Interviewer: What are we looking at, and how does the starting design sit?

Designer: The target is a DUF370 domain-containing protein from Bacillota, and the binder is a nanobody. Everything said here about structure or binding comes out of a computation; none of it has been measured.

Target sequence: MYIHLGHVTLTALKNIVGIFDMDTATVQKATRNFLRQGEINHEIINVSNELPKTFVVCERKGVKKTYISPVAVGTLEKRLNRKL

Starting nanobody sequence: DVQLQASGGGSVQAGGSLRLSCVASQNVSDFLYIGWYRQVPGSQRERVALIFSEYPFYAGSVEGRFTISRDNAKNSIYLQMNNLKPEDSAVYYCRAQDDGPYWGQGTQVTVSS

This is the structural model for those sequences.
Amino acid sequence: MYIHLGHVTLTALKNIVGIFDMDTATVQKATRNFLRQGEINHEIINVSNELPKTFVVCERKGVKKTYISPVAVGTLEKRLNRKL
Amino acid sequence: DVQLQASGGGSVQAGGSLRLSCVASQNVSDFLYIGWYRQVPGSQRERVALIFSEYPFYAGSVEGRFTISRDNAKNSIYLQMNNLKPEDSAVYYCRAQDDGPYWGQGTQVTVSS
């Protein structure tokens, strides 16, 4: 079962570790360090060139991907509830 | 404390170009993201363009017309605004995100028909 992250990007629900608002979650230093480490490790996936609102942390079998999505957290949560 | 100074606003006719500058008190690569917002009186500030993870992002209304860029040696970001429209008229603010939001003072852009 998959959820739409914006544009043409889909991800499997079972791989989602968390969904975070770009502006509020990045106030914490640990969150900023996580994203910077993701950049270094080439784990960041830009969903589109639209302004980011959310980052979605995914992991499957030790492989991490963090999607930078233009879809708001509330919209993604509604999509999750509809699929569950 | 982070200080941001925006400049480069002005008046132009529709179809014209302007280049905004924002100078930071520290290296702009130290911020998680940095970019431009704009505000029309009576409305909320809206995101225009930002650099995150070394990649530029744009609002749909400005895509293809505006280009954000960064010069780390000068602690600066820029917004090249081409093919300006009257609806681009606003006060433009630069913003940096670190341990909180930091805002520059606004610079007025006015586009006349």

Residues are numbered straight along each chain, not by an antibody scheme. The nanobody covers a patch made of target helices, strands and the loop from S48 to P52. From CDR1, L32 rests on target T26, R32 and L35, while Y33 hydrogen-bonds to target D23. From CDR2, F52 sits against target M22, L35 and I68, and F57 covers the loop. Charge pairs frame the site: binder R47 and R95 with target D23, and binder D98 with target R32. This is the first reference.

Interviewer: The first design has L to Y at position 50, S to T at 53, Y to N at 55 and Y to K at 58, all in CDR2. L50 lies on target L51 and P52, S53 hydrogen-bonds to E39, Y55 grazes N46, and Y58 pairs backbone to backbone with N49 and L51. Claim: this variant and the reference bind about equally. True or false?

Designer: False; the variant is predicted to bind worse, so the reference stays. The model gives no dependable placement for the new side chains, so the contacts can't say which edit does the harm.

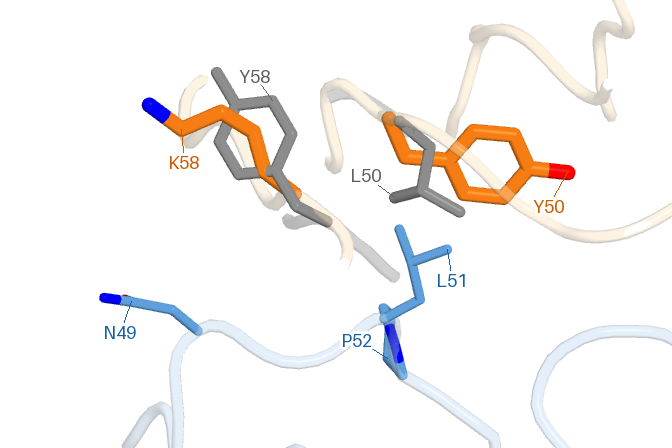
L to Y at position 50 and Y to K at position 58, near target N49, L51 and P52, with the old side chains in gray, the new in orange and the target in blue. In every panel, a dashed line is a polar contact in that particular model; the discussion ignores those that don't recur across predictions.

Interviewer: Now Y to V at position 58 alone. Can you tell me whether it improves or worsens binding?

Designer: Neither; it looks neutral in the predictions, and the reference is unchanged. V58 keeps the backbone pairing with target L51 but not with N49, and neighbouring A59 now leans on L51. The likely reason is that this position works mainly through its backbone, which the edit leaves in place.

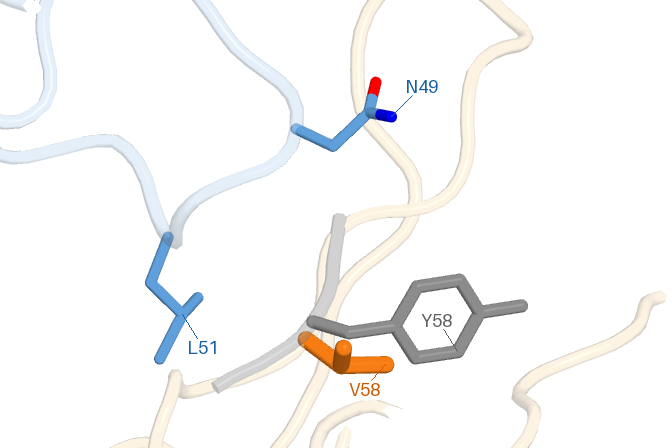
Y to V at position 58, beside target N49 and L51.

Interviewer: Next, F to D at position 31 in CDR1, where F31 only grazes target R36. Is this a worse binder than the reference?

Designer: Yes, it is predicted to bind worse, and it isn't carried forward. An acid near R36 might sound attractive, but the model doesn't place D31 with any confidence, so the contacts leave the loss unexplained.

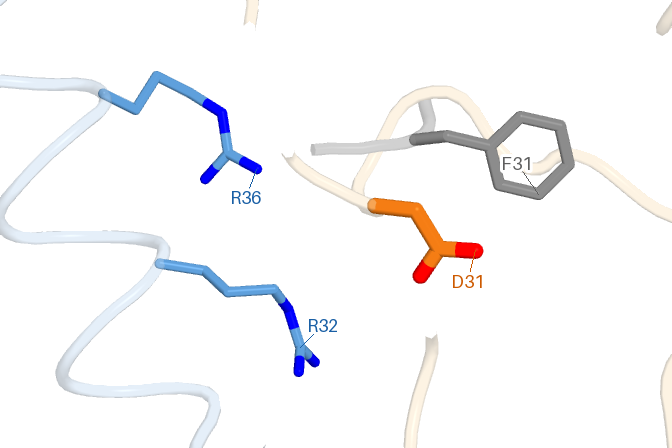
F to D at position 31, near target R32 and R36.

Interviewer: The next design combines L to F at 32, Y to N at 33, Y to R at 55 and P to L at 56. L32 packs against T26, R32 and L35, Y33 hydrogen-bonds to D23, Y55 grazes N46, and P56 has no lasting contact. Is binding impaired?

Designer: Not at all; it is predicted to be greatly enhanced, and this becomes the new reference. F32 keeps its neighbours and adds target R36. R55 forms a salt bridge with E39 and reaches I44 and N46. N33 makes only light contact, L56 none that lasts, and binder Q97 now hydrogen-bonds to the backbone of D23. A broader aromatic face and a new charge pair may both help, but the edits arrive together, so none earns the credit alone.

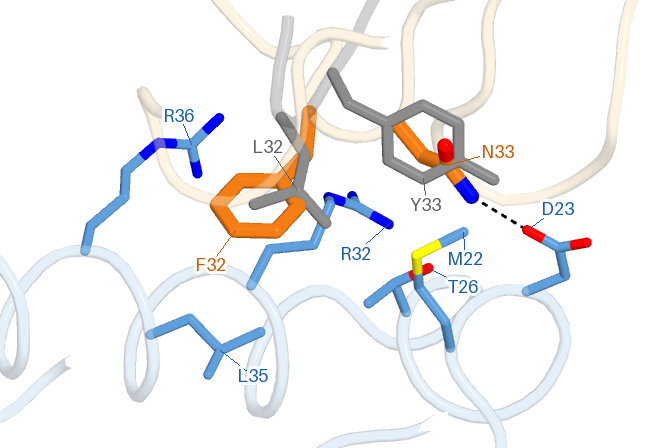
L to F at position 32 and Y to N at position 33, among target M22, D23, T26, R32, L35 and R36.

Interviewer: Then R to T at position 55, which removes the arginine that pairs with E39. Would you expect it to destabilise the complex?

Designer: No, predicted stability stays about the same, and the reference keeps R55. T55 merely grazes N46, so the salt bridge and the packing on I44 are gone. The inference is that this charge pair adds little by itself, perhaps because it sits at a spot the rest of the interface can do without.

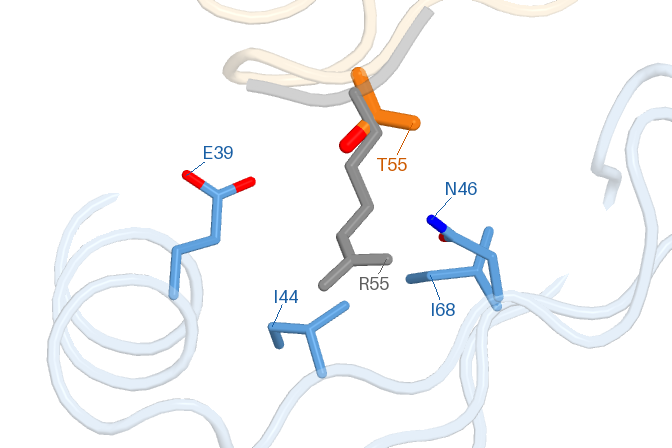
R to T at position 55, facing target E39, I44, N46 and I68.

Interviewer: Now F to D at position 32. F32 lies against T26, R32, L35 and R36. Does this leave the binder better or worse than the reference?

Designer: Worse, and by a wide margin in the predictions, so F32 stays. D32 does gain a salt bridge with target R36, but it gives up the packing on T26, R32 and L35. A small charged group probably can't replace a large greasy ring here.

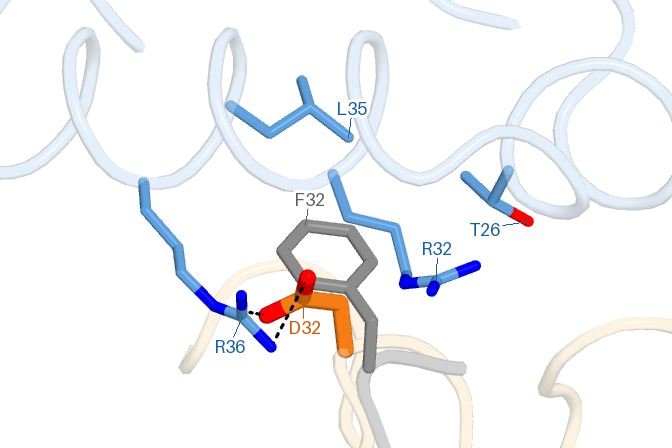
F to D at position 32, among target T26, R32, L35 and R36.

Interviewer: Next is N to M at position 33, where N33 lightly touches M22, D23 and T26. Claim: the variant and the reference bind about equally. True or false?

Designer: True, about equally, as far as the model can tell; the reference is kept. M33 packs on target M22, and binder D98 regains its salt bridge with target R32. The added greasy contact seems to bring no net gain.

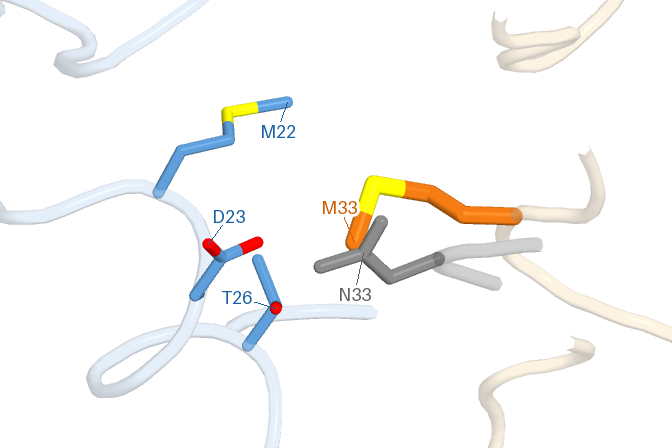
N to M at position 33, near target M22, D23 and T26.

Interviewer: What about F to Y at position 52? F52 packs on M22, T26 and I68. Does that improve or worsen binding?

Designer: Neither; it is predicted to be neutral, and F52 remains in the reference. Y52 holds on to M22 only. Elsewhere, binder R47 loses its salt bridge with D23, while D98 gains one with R32. Those changes plausibly offset each other, and the ring itself is retained.

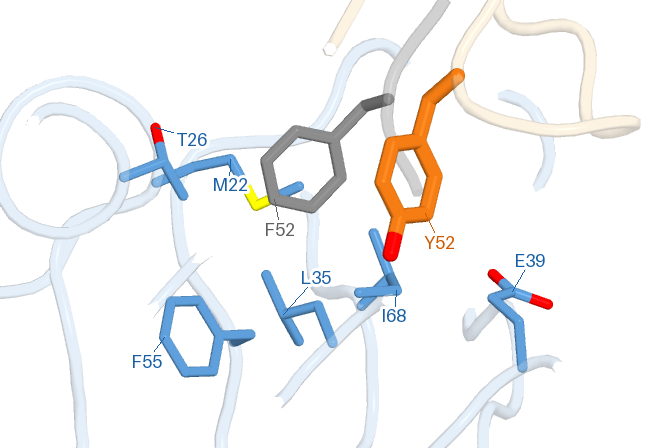
F to Y at position 52, around target M22, T26, L35, E39, F55 and I68.

Interviewer: Another combination: S to P at 53, R to K at 55, R to Y at 95 and Q to N at 97. S53 and R55 both engage E39, R95 forms a salt bridge with D23, and Q97 hydrogen-bonds to T26 and to the backbone of D23. Is this a worse binder than the reference?

Designer: Yes, it is predicted to be far worse, and the reference stands. No new side chain has a trustworthy placement. Losing the positive charge opposite D23 could well contribute, but the design can't separate that from the other edits.

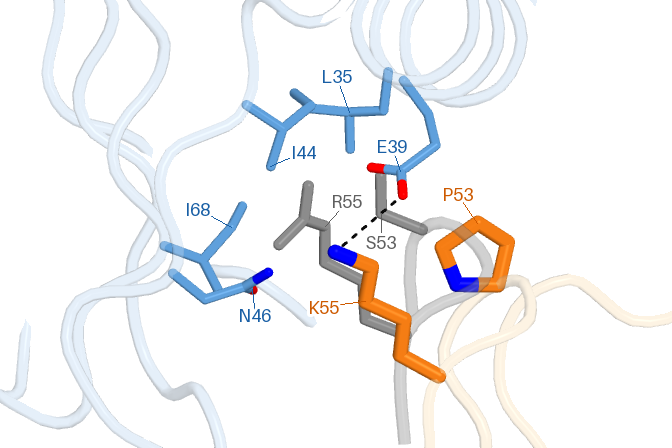
S to P at position 53 and R to K at position 55, near target L35, E39, I44, N46 and I68.

Interviewer: Now S to W at position 53 alone, replacing a small residue that hydrogen-bonds to E39. Is binding impaired?

Designer: No, it is predicted to be preserved, with no reason to change the reference. W53 lies on target R32 and R36, but F32 loses its contact with L35 and R36. The large ring probably takes over ground that F32 was already covering.

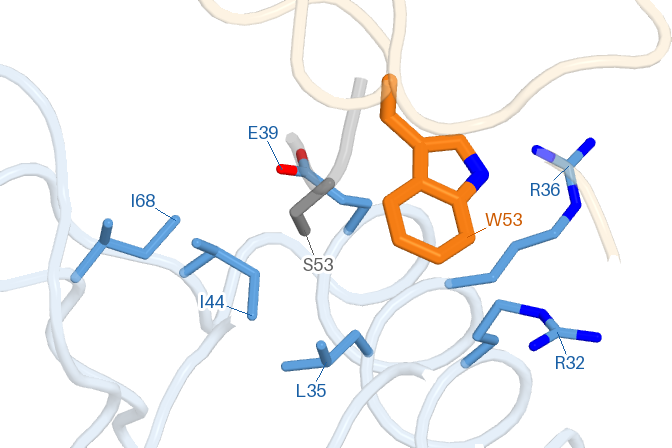
S to W at position 53, among target R32, L35, R36, E39, I44 and I68.

Interviewer: Next, F to Y at position 57. F57 packs on N46, L51, P52 and I68. Would you expect this to destabilise the complex?

Designer: No, the complex is predicted to be more stable, and this is the new reference. Y57 keeps all that packing, extends it to N49 and hydrogen-bonds to N46. The likely reason is that tyrosine adds a polar group beside a polar neighbour without giving up the ring.

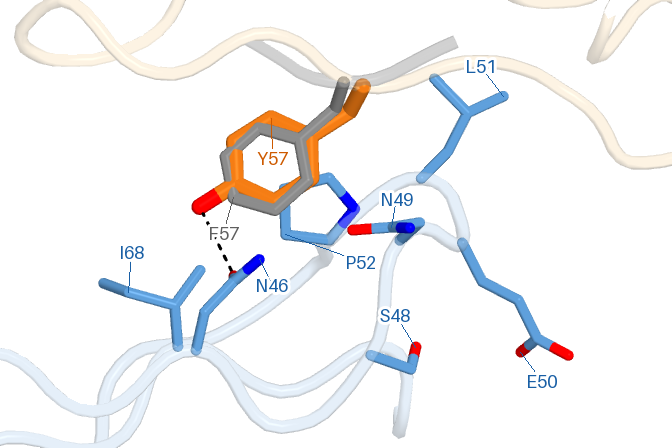
F to Y at position 57, over target N46, S48, N49, E50, L51, P52 and I68.

Interviewer: Then F to W at 52, S to Y at 53, R to F at 55 and Y to L at 57, together. F52 packs on M22, T26, L35 and I68, S53 grazes L35 and E39, R55 pairs with E39, and Y57 has the contacts you just described. Better or worse than the reference?

Designer: Worse, and far worse by prediction, so nothing is carried forward. The model can't place the new side chains reliably. The design removes the Y57 hydrogen bond and the R55 charge together, and doesn't show which edit matters most.

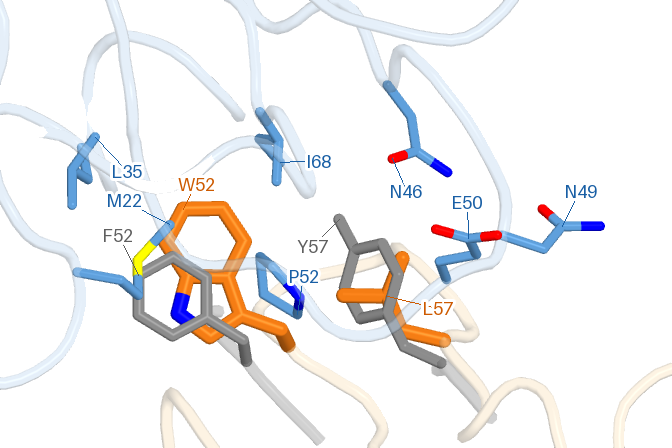
F to W at position 52 and Y to L at position 57, near target M22, L35, N46, N49, E50, P52 and I68.

Interviewer: Here is S to G at position 53, where S53 now only grazes L35 and E39. Claim: it binds about as well as the reference. True or false?

Designer: False; the variant is predicted to bind better, and it becomes the reference. Yet G53 has no lasting contact with the target, and R47 loses a hydrogen bond to the backbone of P52. The contacts don't explain the gain.

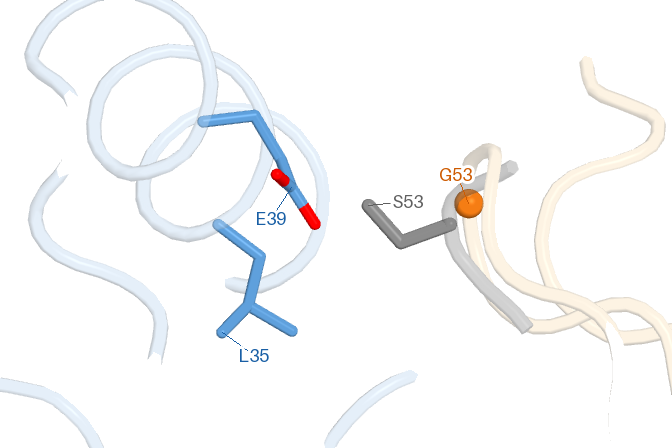
S to G at position 53, beside target L35 and E39.

Interviewer: Y to F at position 58, then. Y58 grazes N49 and L51. Does removing its hydroxyl improve or worsen binding?

Designer: Neither; the prediction is neutral, and the reference keeps Y58. F58 grazes the same residues, though the backbone of binder D98 loses its hydrogen bond to R32. The hydroxyl is probably not doing much for binding.

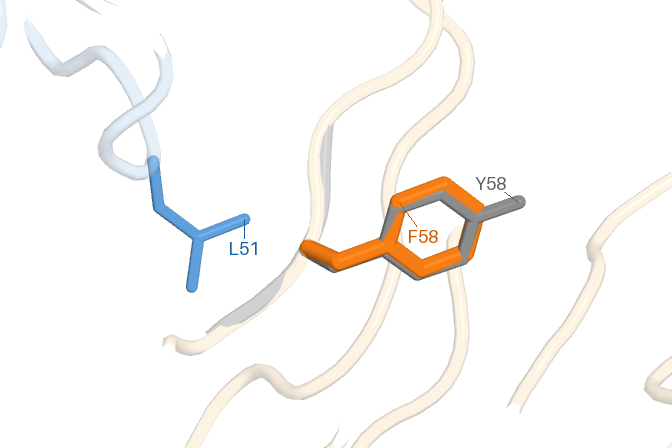
Y to F at position 58, next to target L51.

Interviewer: In CDR3, D to N at position 99 removes a negative charge that sits near target V27. Is this a worse binder than the reference?

Designer: No, it is predicted to bind about the same, and D99 stays. N99 grazes V27 just as D99 does. Next to a greasy, uncharged neighbour, the charge likely counts for little.

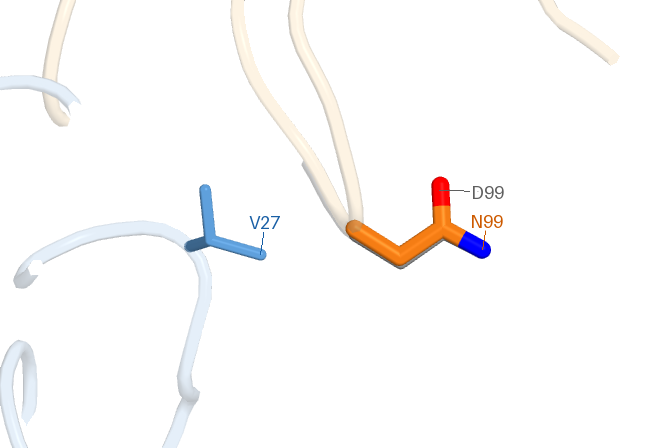
D to N at position 99, near target V27.

Interviewer: Now Y to L at position 57 alone. Y57 hydrogen-bonds to N46 and packs on N46, L51 and P52. Is binding impaired?

Designer: Yes, severely so in the predictions, and the reference keeps Y57. L57 touches only P52. Leucine is greasy but has neither the ring nor the polar group, which probably explains the loss. This edit alone could account for much of the failure of the earlier combination that contained it.

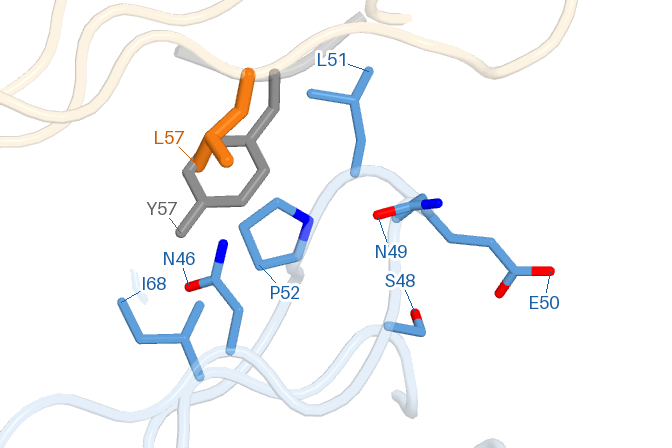
Y to L at position 57, over target N46, S48, N49, E50, L51, P52 and I68.

Interviewer: And N to R at 33, F to L at 52, D to Y at 99 and G to L at 100? N33 now hydrogen-bonds to D23, F52 packs on M22, T26 and L35, and D99 and G100 graze V27. Would you expect this to destabilise the complex?

Designer: Yes, the complex is predicted to be far less stable, and the reference holds. None of the new side chains settles into a reliable position. Losing the ring at 52 may hurt, but the blame can't be divided.

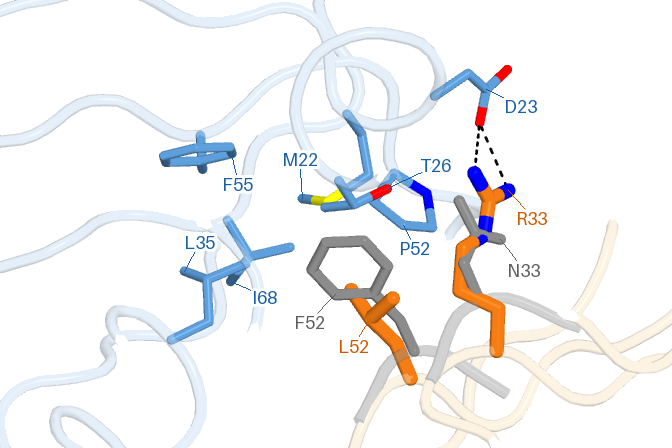
N to R at position 33 and F to L at position 52, near target M22, D23, T26, L35, P52, F55 and I68.

Interviewer: So which design is the overall best?

Designer: The one with G53, which also carries F32, N33, R55, L56 and Y57. It is predicted to bind far better than the starting design.

Final nanobody sequence: DVQLQASGGGSVQAGGSLRLSCVASQNVSDFFNIGWYRQVPGSQRERVALIFGERLYYAGSVEGRFTISRDNAKNSIYLQMNNLKPEDSAVYYCRAQDDGPYWGQGTQVTVSS

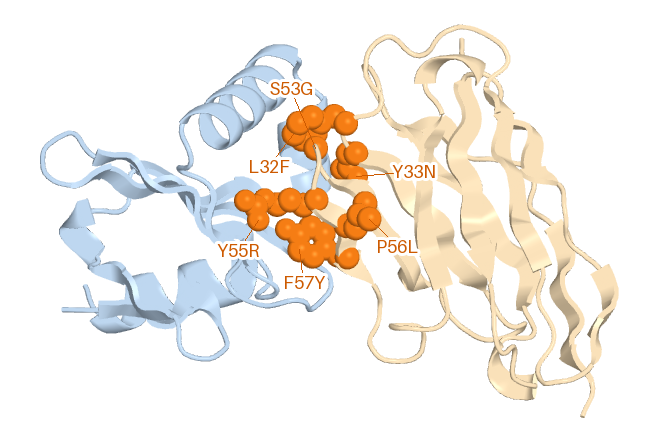
The whole final complex, with the target in pale blue, the binder in pale orange and the side chains that differ from the start as orange spheres.

Interviewer: What does this target want from a binder?

Designer: The predictions favor a large aromatic at binder position 32, against target T26, R32, L35 and R36; aspartate there is costly even with a salt bridge. They favor tyrosine at 57, over N46, L51 and P52: phenylalanine is workable, leucine a severe loss. At 52, phenylalanine and tyrosine look equal, while tryptophan and leucine appear only in failed combinations.

At 53, glycine does best, and tryptophan's extra contacts bring no gain over serine. Positions 33, 55, 58 and 99 each tolerate some single changes, so the R55 salt bridge with E39 looks optional. Position 31 is less forgiving: aspartate hurts there.

Keeping R47 and R95 opposite target D23, and D98 opposite target R32, is sensible on charge grounds, though no single edit tests them. What to avoid is acid at 31 or 32 and the loss of the ring at 57. A new contact isn't proof of a better binder, either: some edits here gain contacts without a predicted benefit, and G53 gains without any.